# Nanobody design against a T9SS type A sorting domain-containing protein

The target was a T9SS type A sorting domain-containing protein from *Reichenbachiella* sp.

Target sequence: VNNQDLDRAQLYPNPVEQTLHLKPEASMMGAIQVYIFKESGKIVETTALHKTYLTQVFEIDVQNLNRGLYFVKMINDNTTATFKMSKE

Starting nanobody, numbered sequentially along the chain: QVQLVESVGGLVQPGDSLRLSCAASGPTSSILSTAWFRQVPGKEREFVSHIADRDFAIYADSVEGRFTISRDSAKRTVYLQMNTLAPEDTAAYYCAARLRGKGGYSIDDGGYSWGQGTLVTVSS

In silico complex, binder last:
């Protein structure tokens, strides 16, 4: 684990087996919508986070996703962040 | 239905080390992650450490560099190695498991399945 940039959004581990961790960027506060989708654009998971402090880390169960490449999108009113995720 | 049993804590001197264990039983395949929290009486429970798949670990700033969380999957046990203990580390230590479920959860929030807790006292 080597996530030293506290201002940027982070996703770990990558690759992931069961438990995905998301650290939204510091300025992304409040309600955050999360979409996980395949390369095809098919949405396979949606969830909401409620961020109340700057360094908060969230965990999401991804055990049921098939092995492959996905994208994870975090959105609030002001910003969006998108990451590649390799599911094993 | 997951049950967690912490090892016996102890009374130690400043600078000493102590290892806590947390043995899980029941449907342990339903565990997403395991964490340690601690609580001084009269204060809120505080996050100490978290471990998930691929041994990914996160630590509170106050313990990073001194504490190490690890896992033995064959024994269904998570450990907290506490080095360089100081009087401010005195607390009841709780093992906690996050069970599989829909949603995203802060790793330092409640909503865990909790062990009974074990007291660690570091003499002043």
């Amino acid at each position: 684990v080597n996530n030293q940039d506290l201002d940027r959004a982070q996703l770990y581990p990558n690759p992931v087996e069961q438990t995905l961790h998301l650290k939204p960027e510091a300025s992304m506060m409040g309600a955050i919508q999360v979409y996980i989708f395949k390369e095809s654009g098919k949405i396979v998971e949606t969830t909401a986070l409620h961020k109340t402090y700057l360094t908060q880390v969230f965990e999401i169960d991804v055990q049921n996703l098939n092995r492959g490449l996905y994208f994870v999108k975090m959105i609030n009113d002001n910003t969006t962040a998108t990451f590649k995720m390799s599911k094993e | 239905q997951v049950q967690l049993v912490e090892s016996v804590g102890g009374l130690v001197q400043p600078g000493d080390s102590l290892r806590l264990s947390c043995a899980a039983s029941g449907p342990t395949s339903s565990i997403l992650s395991t964490a340690w929290f601690r609580q001084v009486p009269g204060k809120e429970r505080e996050f100490v450490s978290h471990i998930a798949d691929r041994d990914f670990a996160i630590y509170a700033d106050s313990v990073e560099g001194r504490f190490t969380i690890s896992r033995d999957s064959a024994k269904r046990t998570v450990y907290l190695q506490m080095n360089t203990l100081a009087p401010e580390d005195t607390a009841a230590y709780y093992c906690a498991a996050r069970l599989r479920g829909k949603g995203g959860y802060s790793i330092d929030d409640g909503g865990y399945s909790w062990g009974q807790g074990t007291l660690v006292t570091v003499s002043s």

All structures and substitution effects were inferred from computational predictions, not measured.

## 1. Candidate S30R/F56I/I58L

Compared with the starting reference, S30R/F56I/I58L was predicted to bind more strongly. In CDR2, Ile56 kept phenylalanine's contacts with target Tyr12 and His21 and added Pro13, while residue 58 switched from target Tyr12 to Val57. Arg30 in CDR1, like the serine before it, made no steady contact. The aliphatic side chains may have fitted this partly nonpolar surface better, although no substitution was isolated. This candidate became the reference.

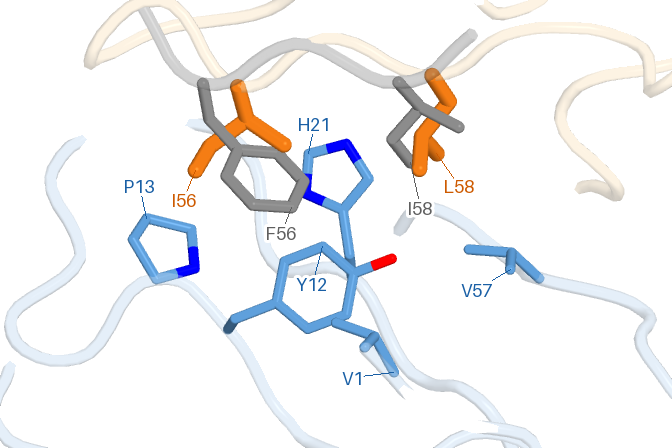
F56I/I58L near target Tyr12, Pro13, His21 and Val57, with old side chains gray, new ones orange and target residues blue. In every panel, a dashed line is a polar contact in that particular model; the text follows the consensus of the predictions, so the two can differ.

## 2. Candidate R54G

Once R54G was made, the binder was expected to grip the target far more loosely, and it was set aside. Arg54 in CDR2 had formed salt bridges with target Glu17 and Glu88 and touched Pro13. Glycine offers neither charge nor side chain, and no reliable pose emerged, suggesting that this version of the binder depended on the arginine.

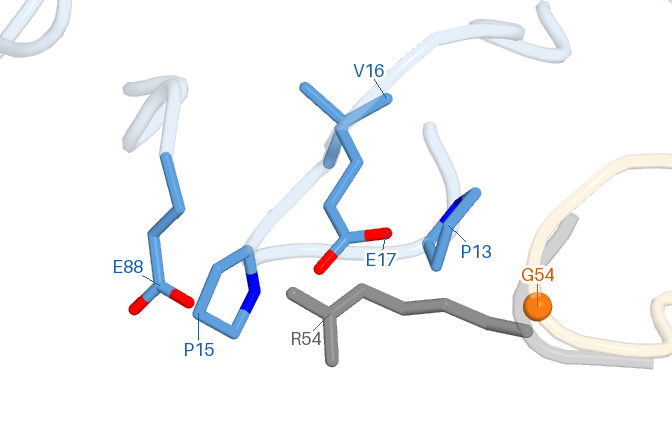
R54G overlaid on the earlier pose, near target Pro13, Glu17 and Glu88.

## 3. Candidate S33G/Y105I/S106L

Introducing S33G/Y105I/S106L greatly decreased predicted affinity, so the reference stood. Ser33 in CDR1 had hydrogen-bonded to target Glu59, and Ser106 in CDR3 to target Gln56, while Tyr105 had paired with the Glu59 backbone. Losing both serine hydroxyls could have contributed, but the complex was too uncertain to show which substitution mattered.

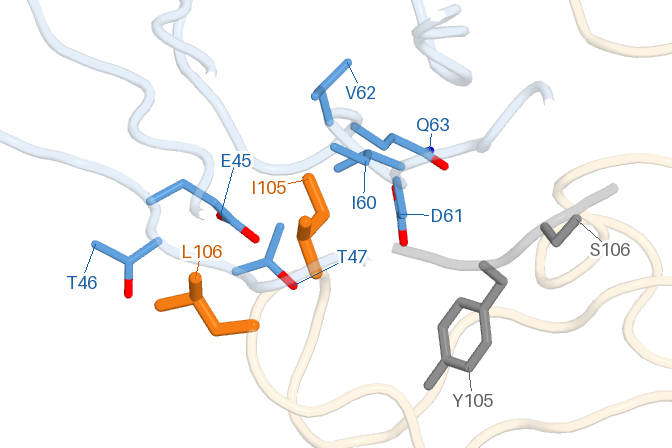
Y105I/S106L overlaid on the earlier pose, with target Thr47, Ile60 and Asp61.

## 4. Candidate G104A

For G104A, predicted binding improved relative to the reference. This CDR3 position kept its backbone hydrogen bond to target Thr47, and the new methyl group rested against target Ile60. Alanine probably filled a small hydrophobic space and may also have stiffened the loop. The substitution was carried forward.

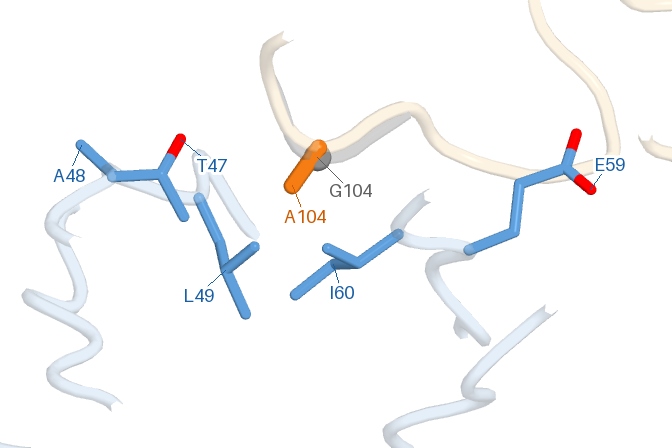
G104A beside target Thr47 and Ile60.

## 5. Candidate A52M/I56P/I107T

Against the reference, A52M/I56P/I107T was predicted to be much weaker and was dropped. In CDR2, Ala52 had touched target Thr19, and Ile56 had covered the Tyr12 patch. Ile107 in CDR3 had lain against target Val57 and Glu59. No credible pose remained; methionine's bulk, proline's rigidity and threonine's polarity were all possible causes.

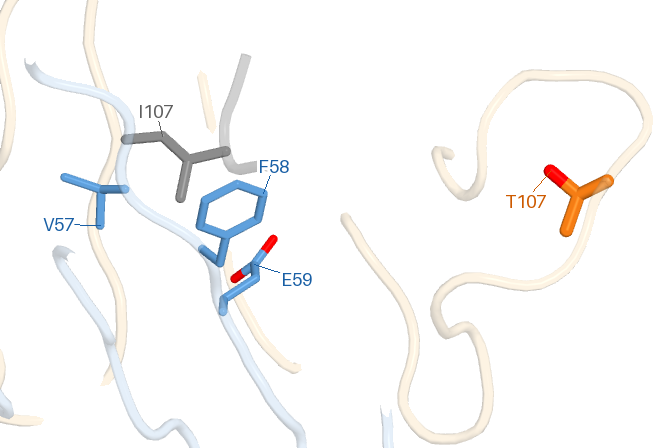
I107T overlaid on the earlier pose, beside target Val57, Phe58 and Glu59.

## 6. Candidate I56F/G103S/A104G

With I56F/G103S/A104G, the binder was expected to hold the target more loosely, and the reference was kept. Phe56 lost the contact with target Pro13, and Gly104 lost those with Thr47 and Ile60, bonding to the Glu59 backbone instead. In CDR3, Ser103 reached target Ile60 and the Asp61 backbone, which glycine had only grazed, but apparently could not offset the two reversions.

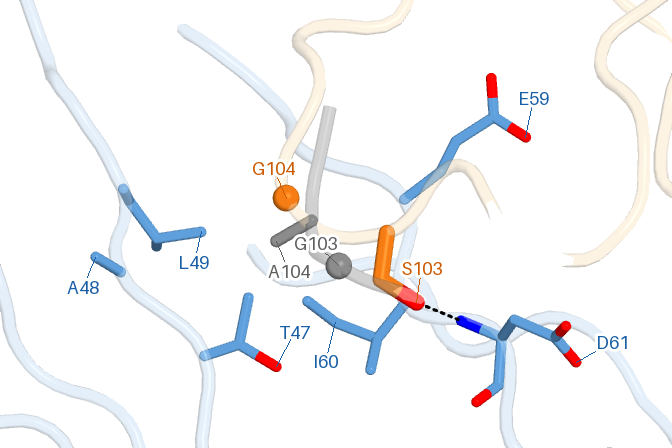
G103S/A104G near target Thr47, Glu59, Ile60 and Asp61.

## 7. Candidate R98P

Introducing R98P sharply lowered predicted affinity, and it was not retained. Arg98 in CDR3 had lain against target Glu59 and formed a salt bridge with it. Proline removes that charge and constrains the backbone; either effect could explain why no dependable pose was found.

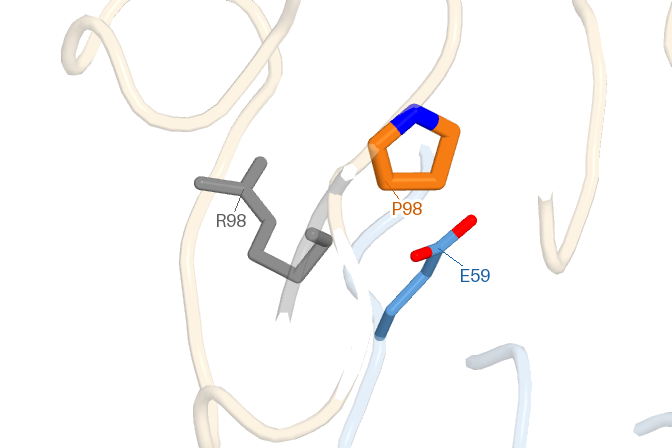
R98P with target Glu59.

## 8. Candidate G103H

For G103H, modelled binding deteriorated greatly, leaving the reference in place. Like glycine, His103 only brushed the target, near Thr47 and Glu59. Binder His50 traded its hydrogen bond to target His21 for one to Glu59, and binder Arg100 lost its bond to target Asn64. These modest changes did not explain so large a decline.

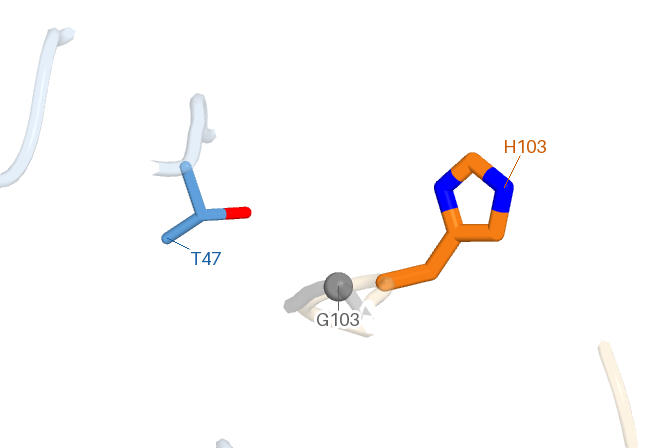
G103H near target Thr47.

## 9. Candidate I56H/S106Q/D108V

I56H/S106Q/D108V was computed to bind far more weakly than the reference and was discarded. It put a polar ring in place of Ile56, lengthened the side chain that had met target Gln56 and Phe58, and removed the CDR3 carboxylate that had hydrogen-bonded to target Tyr53. Without a trustworthy pose, these effects could not be separated.

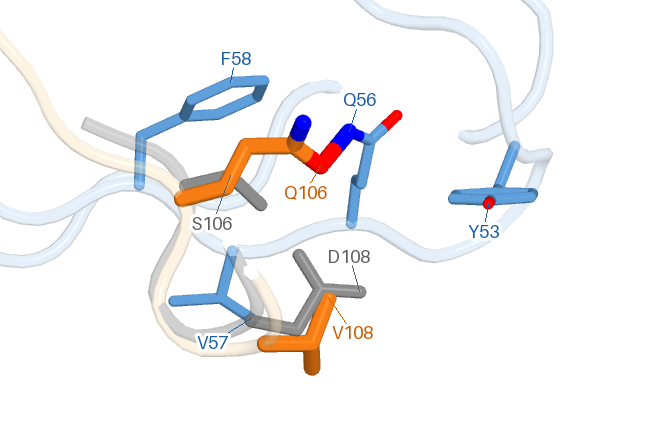
S106Q/D108V with target Tyr53, Gln56 and Phe58.

## 10. Candidate R100K

Once R100K was made, the binder was predicted to grip about as tightly as the reference, which was kept. Lys100 in CDR3 still touched target Asp61 and hydrogen-bonded to Gln63. It lost arginine's salt bridge with Asp61 and bond to Asn64 but gained a bond to target Gln18. Either long, basic side chain seemed to suit this polar patch.

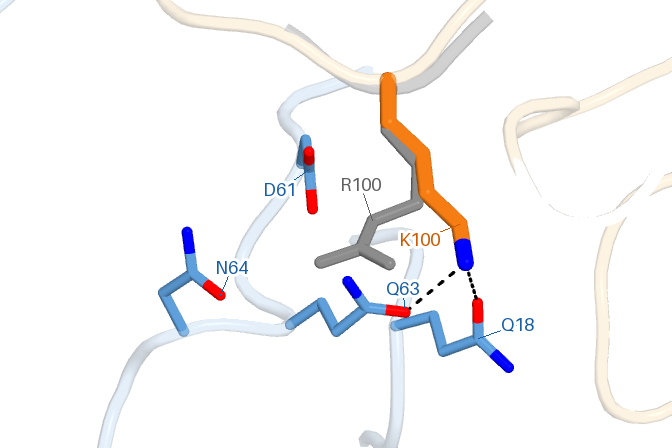
R100K among target Gln18, Asp61, Gln63 and Asn64.

## 11. Candidate L58I/G103N/S106P

Introducing L58I/G103N/S106P reduced predicted affinity substantially, so none was adopted. Ile58 returned from target Val57 to Tyr12, and Asn103 remained peripheral. Pro106 still touched target Phe58 but lost serine's hydrogen bond to Gln56. That loss, or strain in CDR3, may have contributed, although proline was not tested alone.

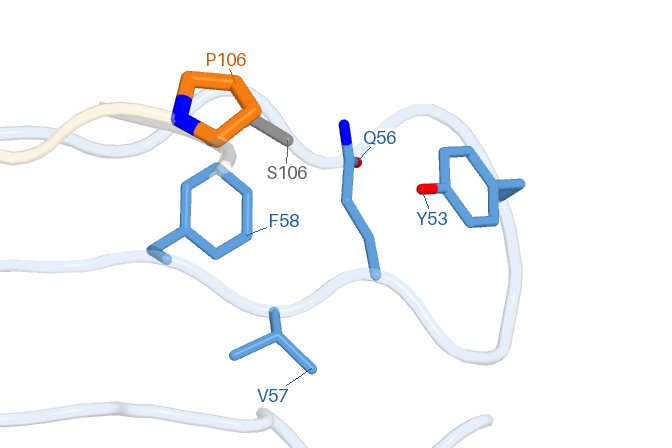
S106P near target Gln56, Val57 and Phe58.

## 12. Candidate D53S

With D53S, predicted binding deteriorated severely, and the reference stood. Asp53 in CDR2 had hydrogen-bonded to the backbone of target Glu17, Gln18 and Thr19, despite the nearby negative charge of Glu17. Ser53 instead bonded to target Asn78 in a shifted pose. The carboxylate had probably anchored the loop in a way a shorter hydroxyl side chain could not.

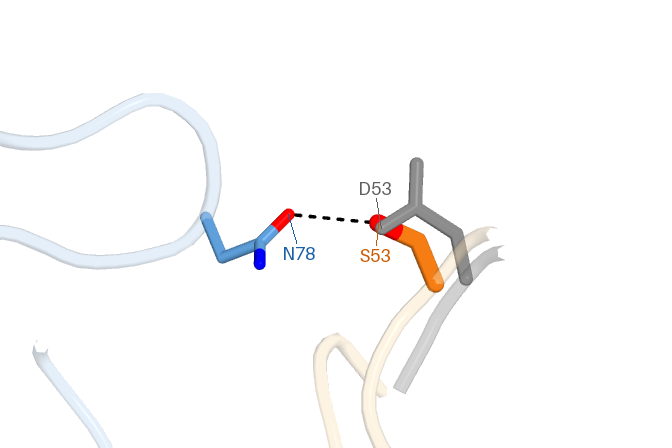
D53S near target Asn78, with the old binder overlaid on the new pose.

## 13. Candidate A52V/I56F/L99P

Relative to the reference, A52V/I56F/L99P was predicted to be weaker and was not kept. Val52 and Phe56 retained their predecessors' contacts, including Phe56 with target Pro13, and CDR3 position 99 stayed clear of the target. However, binder Leu32 lost its backbone bond to target Thr19, and binder Arg54 its salt bridge with target Glu88. Larger CDR2 side chains or the proline may have nudged the loops out of position.

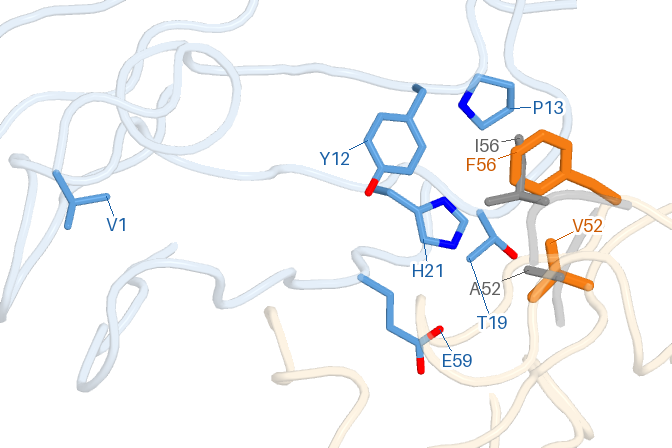
A52V/I56F near target Tyr12, Pro13, Thr19 and His21.

## 14. Candidate L32I

With L32I, the binder was expected to hold the target about as firmly as before, so leucine stayed. Ile32 in CDR1 preserved the backbone bond to target Thr19 and the contact with Asp61, while exchanging packing against Thr19 and Glu59 for Gln18. The two isomers apparently served similarly well.

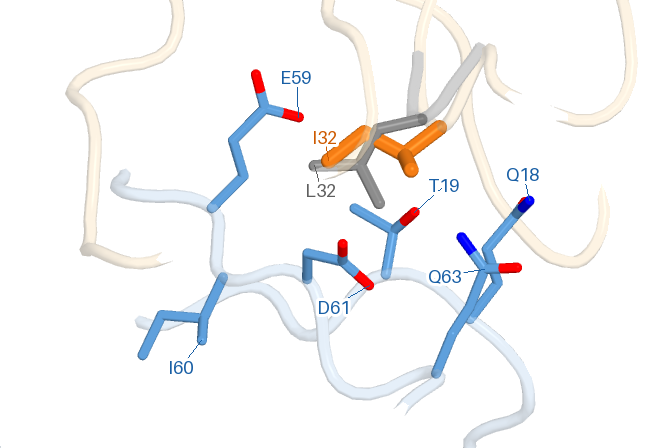
L32I near target Gln18, Thr19, Glu59 and Asp61.

## 15. Candidate R100S/S106D/Y112T

Introducing R100S/S106D/Y112T into CDR3 greatly decreased computed affinity, and the candidate was dropped. Ser100 lacked arginine's charge and reach toward target Asp61 and Gln63, while Asp106 added negative charge at a position that had touched target Phe58. Tyr112 had only skimmed target Glu59. The pose was unresolved, leaving the cause uncertain.

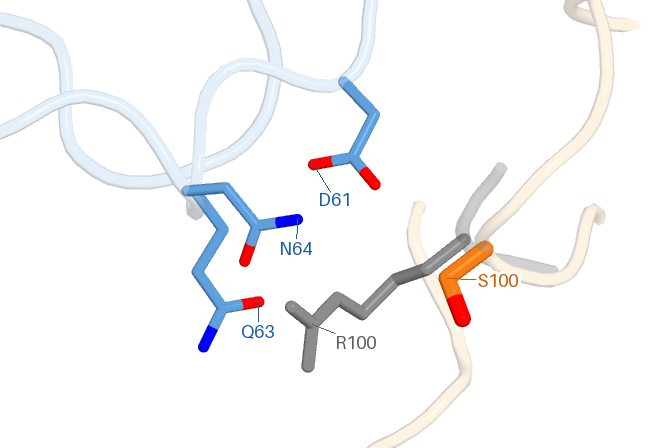
R100S overlaid on the earlier pose, near target Asp61, Gln63 and Asn64.

## 16. Candidate D108S

For D108S, predicted binding was essentially unchanged, and the reference was retained. Ser108 packed less against target Tyr53 than aspartate had but kept the hydrogen bond, suggesting that negative charge was unnecessary here.

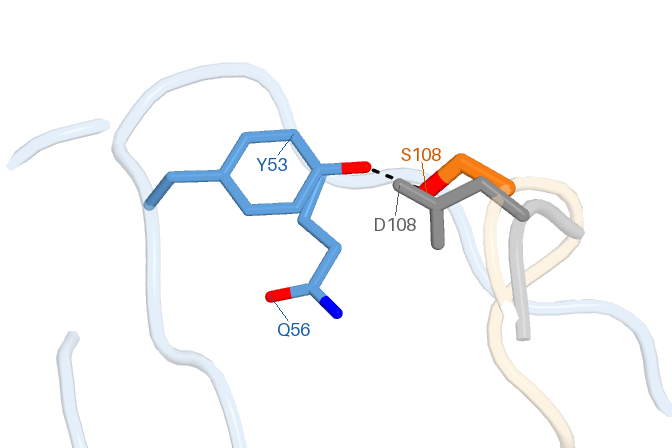
D108S beside target Tyr53 and Gln56.

## 17. Candidate H50Y/R54G/D109G

Against the reference, H50Y/R54G/D109G was predicted to be stronger and was adopted. In CDR2, His50 had engaged target His21, whereas the longer Tyr50 touched and hydrogen-bonded to both His21 and Glu59. Gly54 gave up arginine's salt bridges, and CDR3 position 109 made no steady contact before or after. Because R54G alone had been very damaging in an earlier background, tyrosine may have compensated, but D109G or the intervening G104A could also have helped.

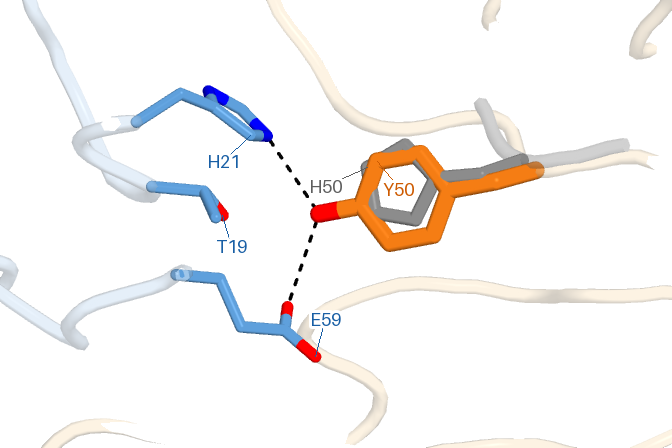
H50Y with target Thr19, His21 and Glu59.

## The final design and what the target favors

Candidate 17 was the best overall, with a confidently modelled interface and far stronger predicted binding than the start. It carried S30R/H50Y/R54G/F56I/I58L/G104A/D109G.

Final sequence: QVQLVESVGGLVQPGDSLRLSCAASGPTSRILSTAWFRQVPGKEREFVSYIADGDIALYADSVEGRFTISRDSAKRTVYLQMNTLAPEDTAAYYCAARLRGKGAYSIDGGGYSWGQGTLVTVSS

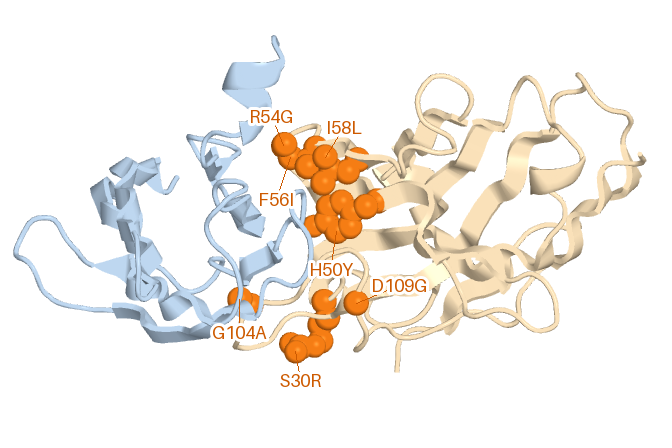
The final complex, with the target pale blue, the binder pale orange and side chains that differ from the start as orange spheres.

The predictions favored an interface centered on target Glu59, met by binder Arg98 and the hydroxyls of Ser33 and Tyr50. Binder Tyr105 and Ile107 paired backbone to backbone with the same target strand, and Ala104 supplied a small nonpolar group for target Ile60. In CDR2, they favored Asp53 against the target backbone at Gln18 and Thr19 and, less certainly, Ile56 against target Tyr12, Pro13 and His21. Binder position 32 accepted leucine or isoleucine, position 100 arginine or lysine, and position 108 aspartate or serine.

They disfavored serine at binder position 53, proline at 98 and histidine at 103. Every candidate that replaced Ser106 or Gly103 fared worse, though Ser106 was never changed alone. Removing Arg54 was tolerated only alongside other substitutions.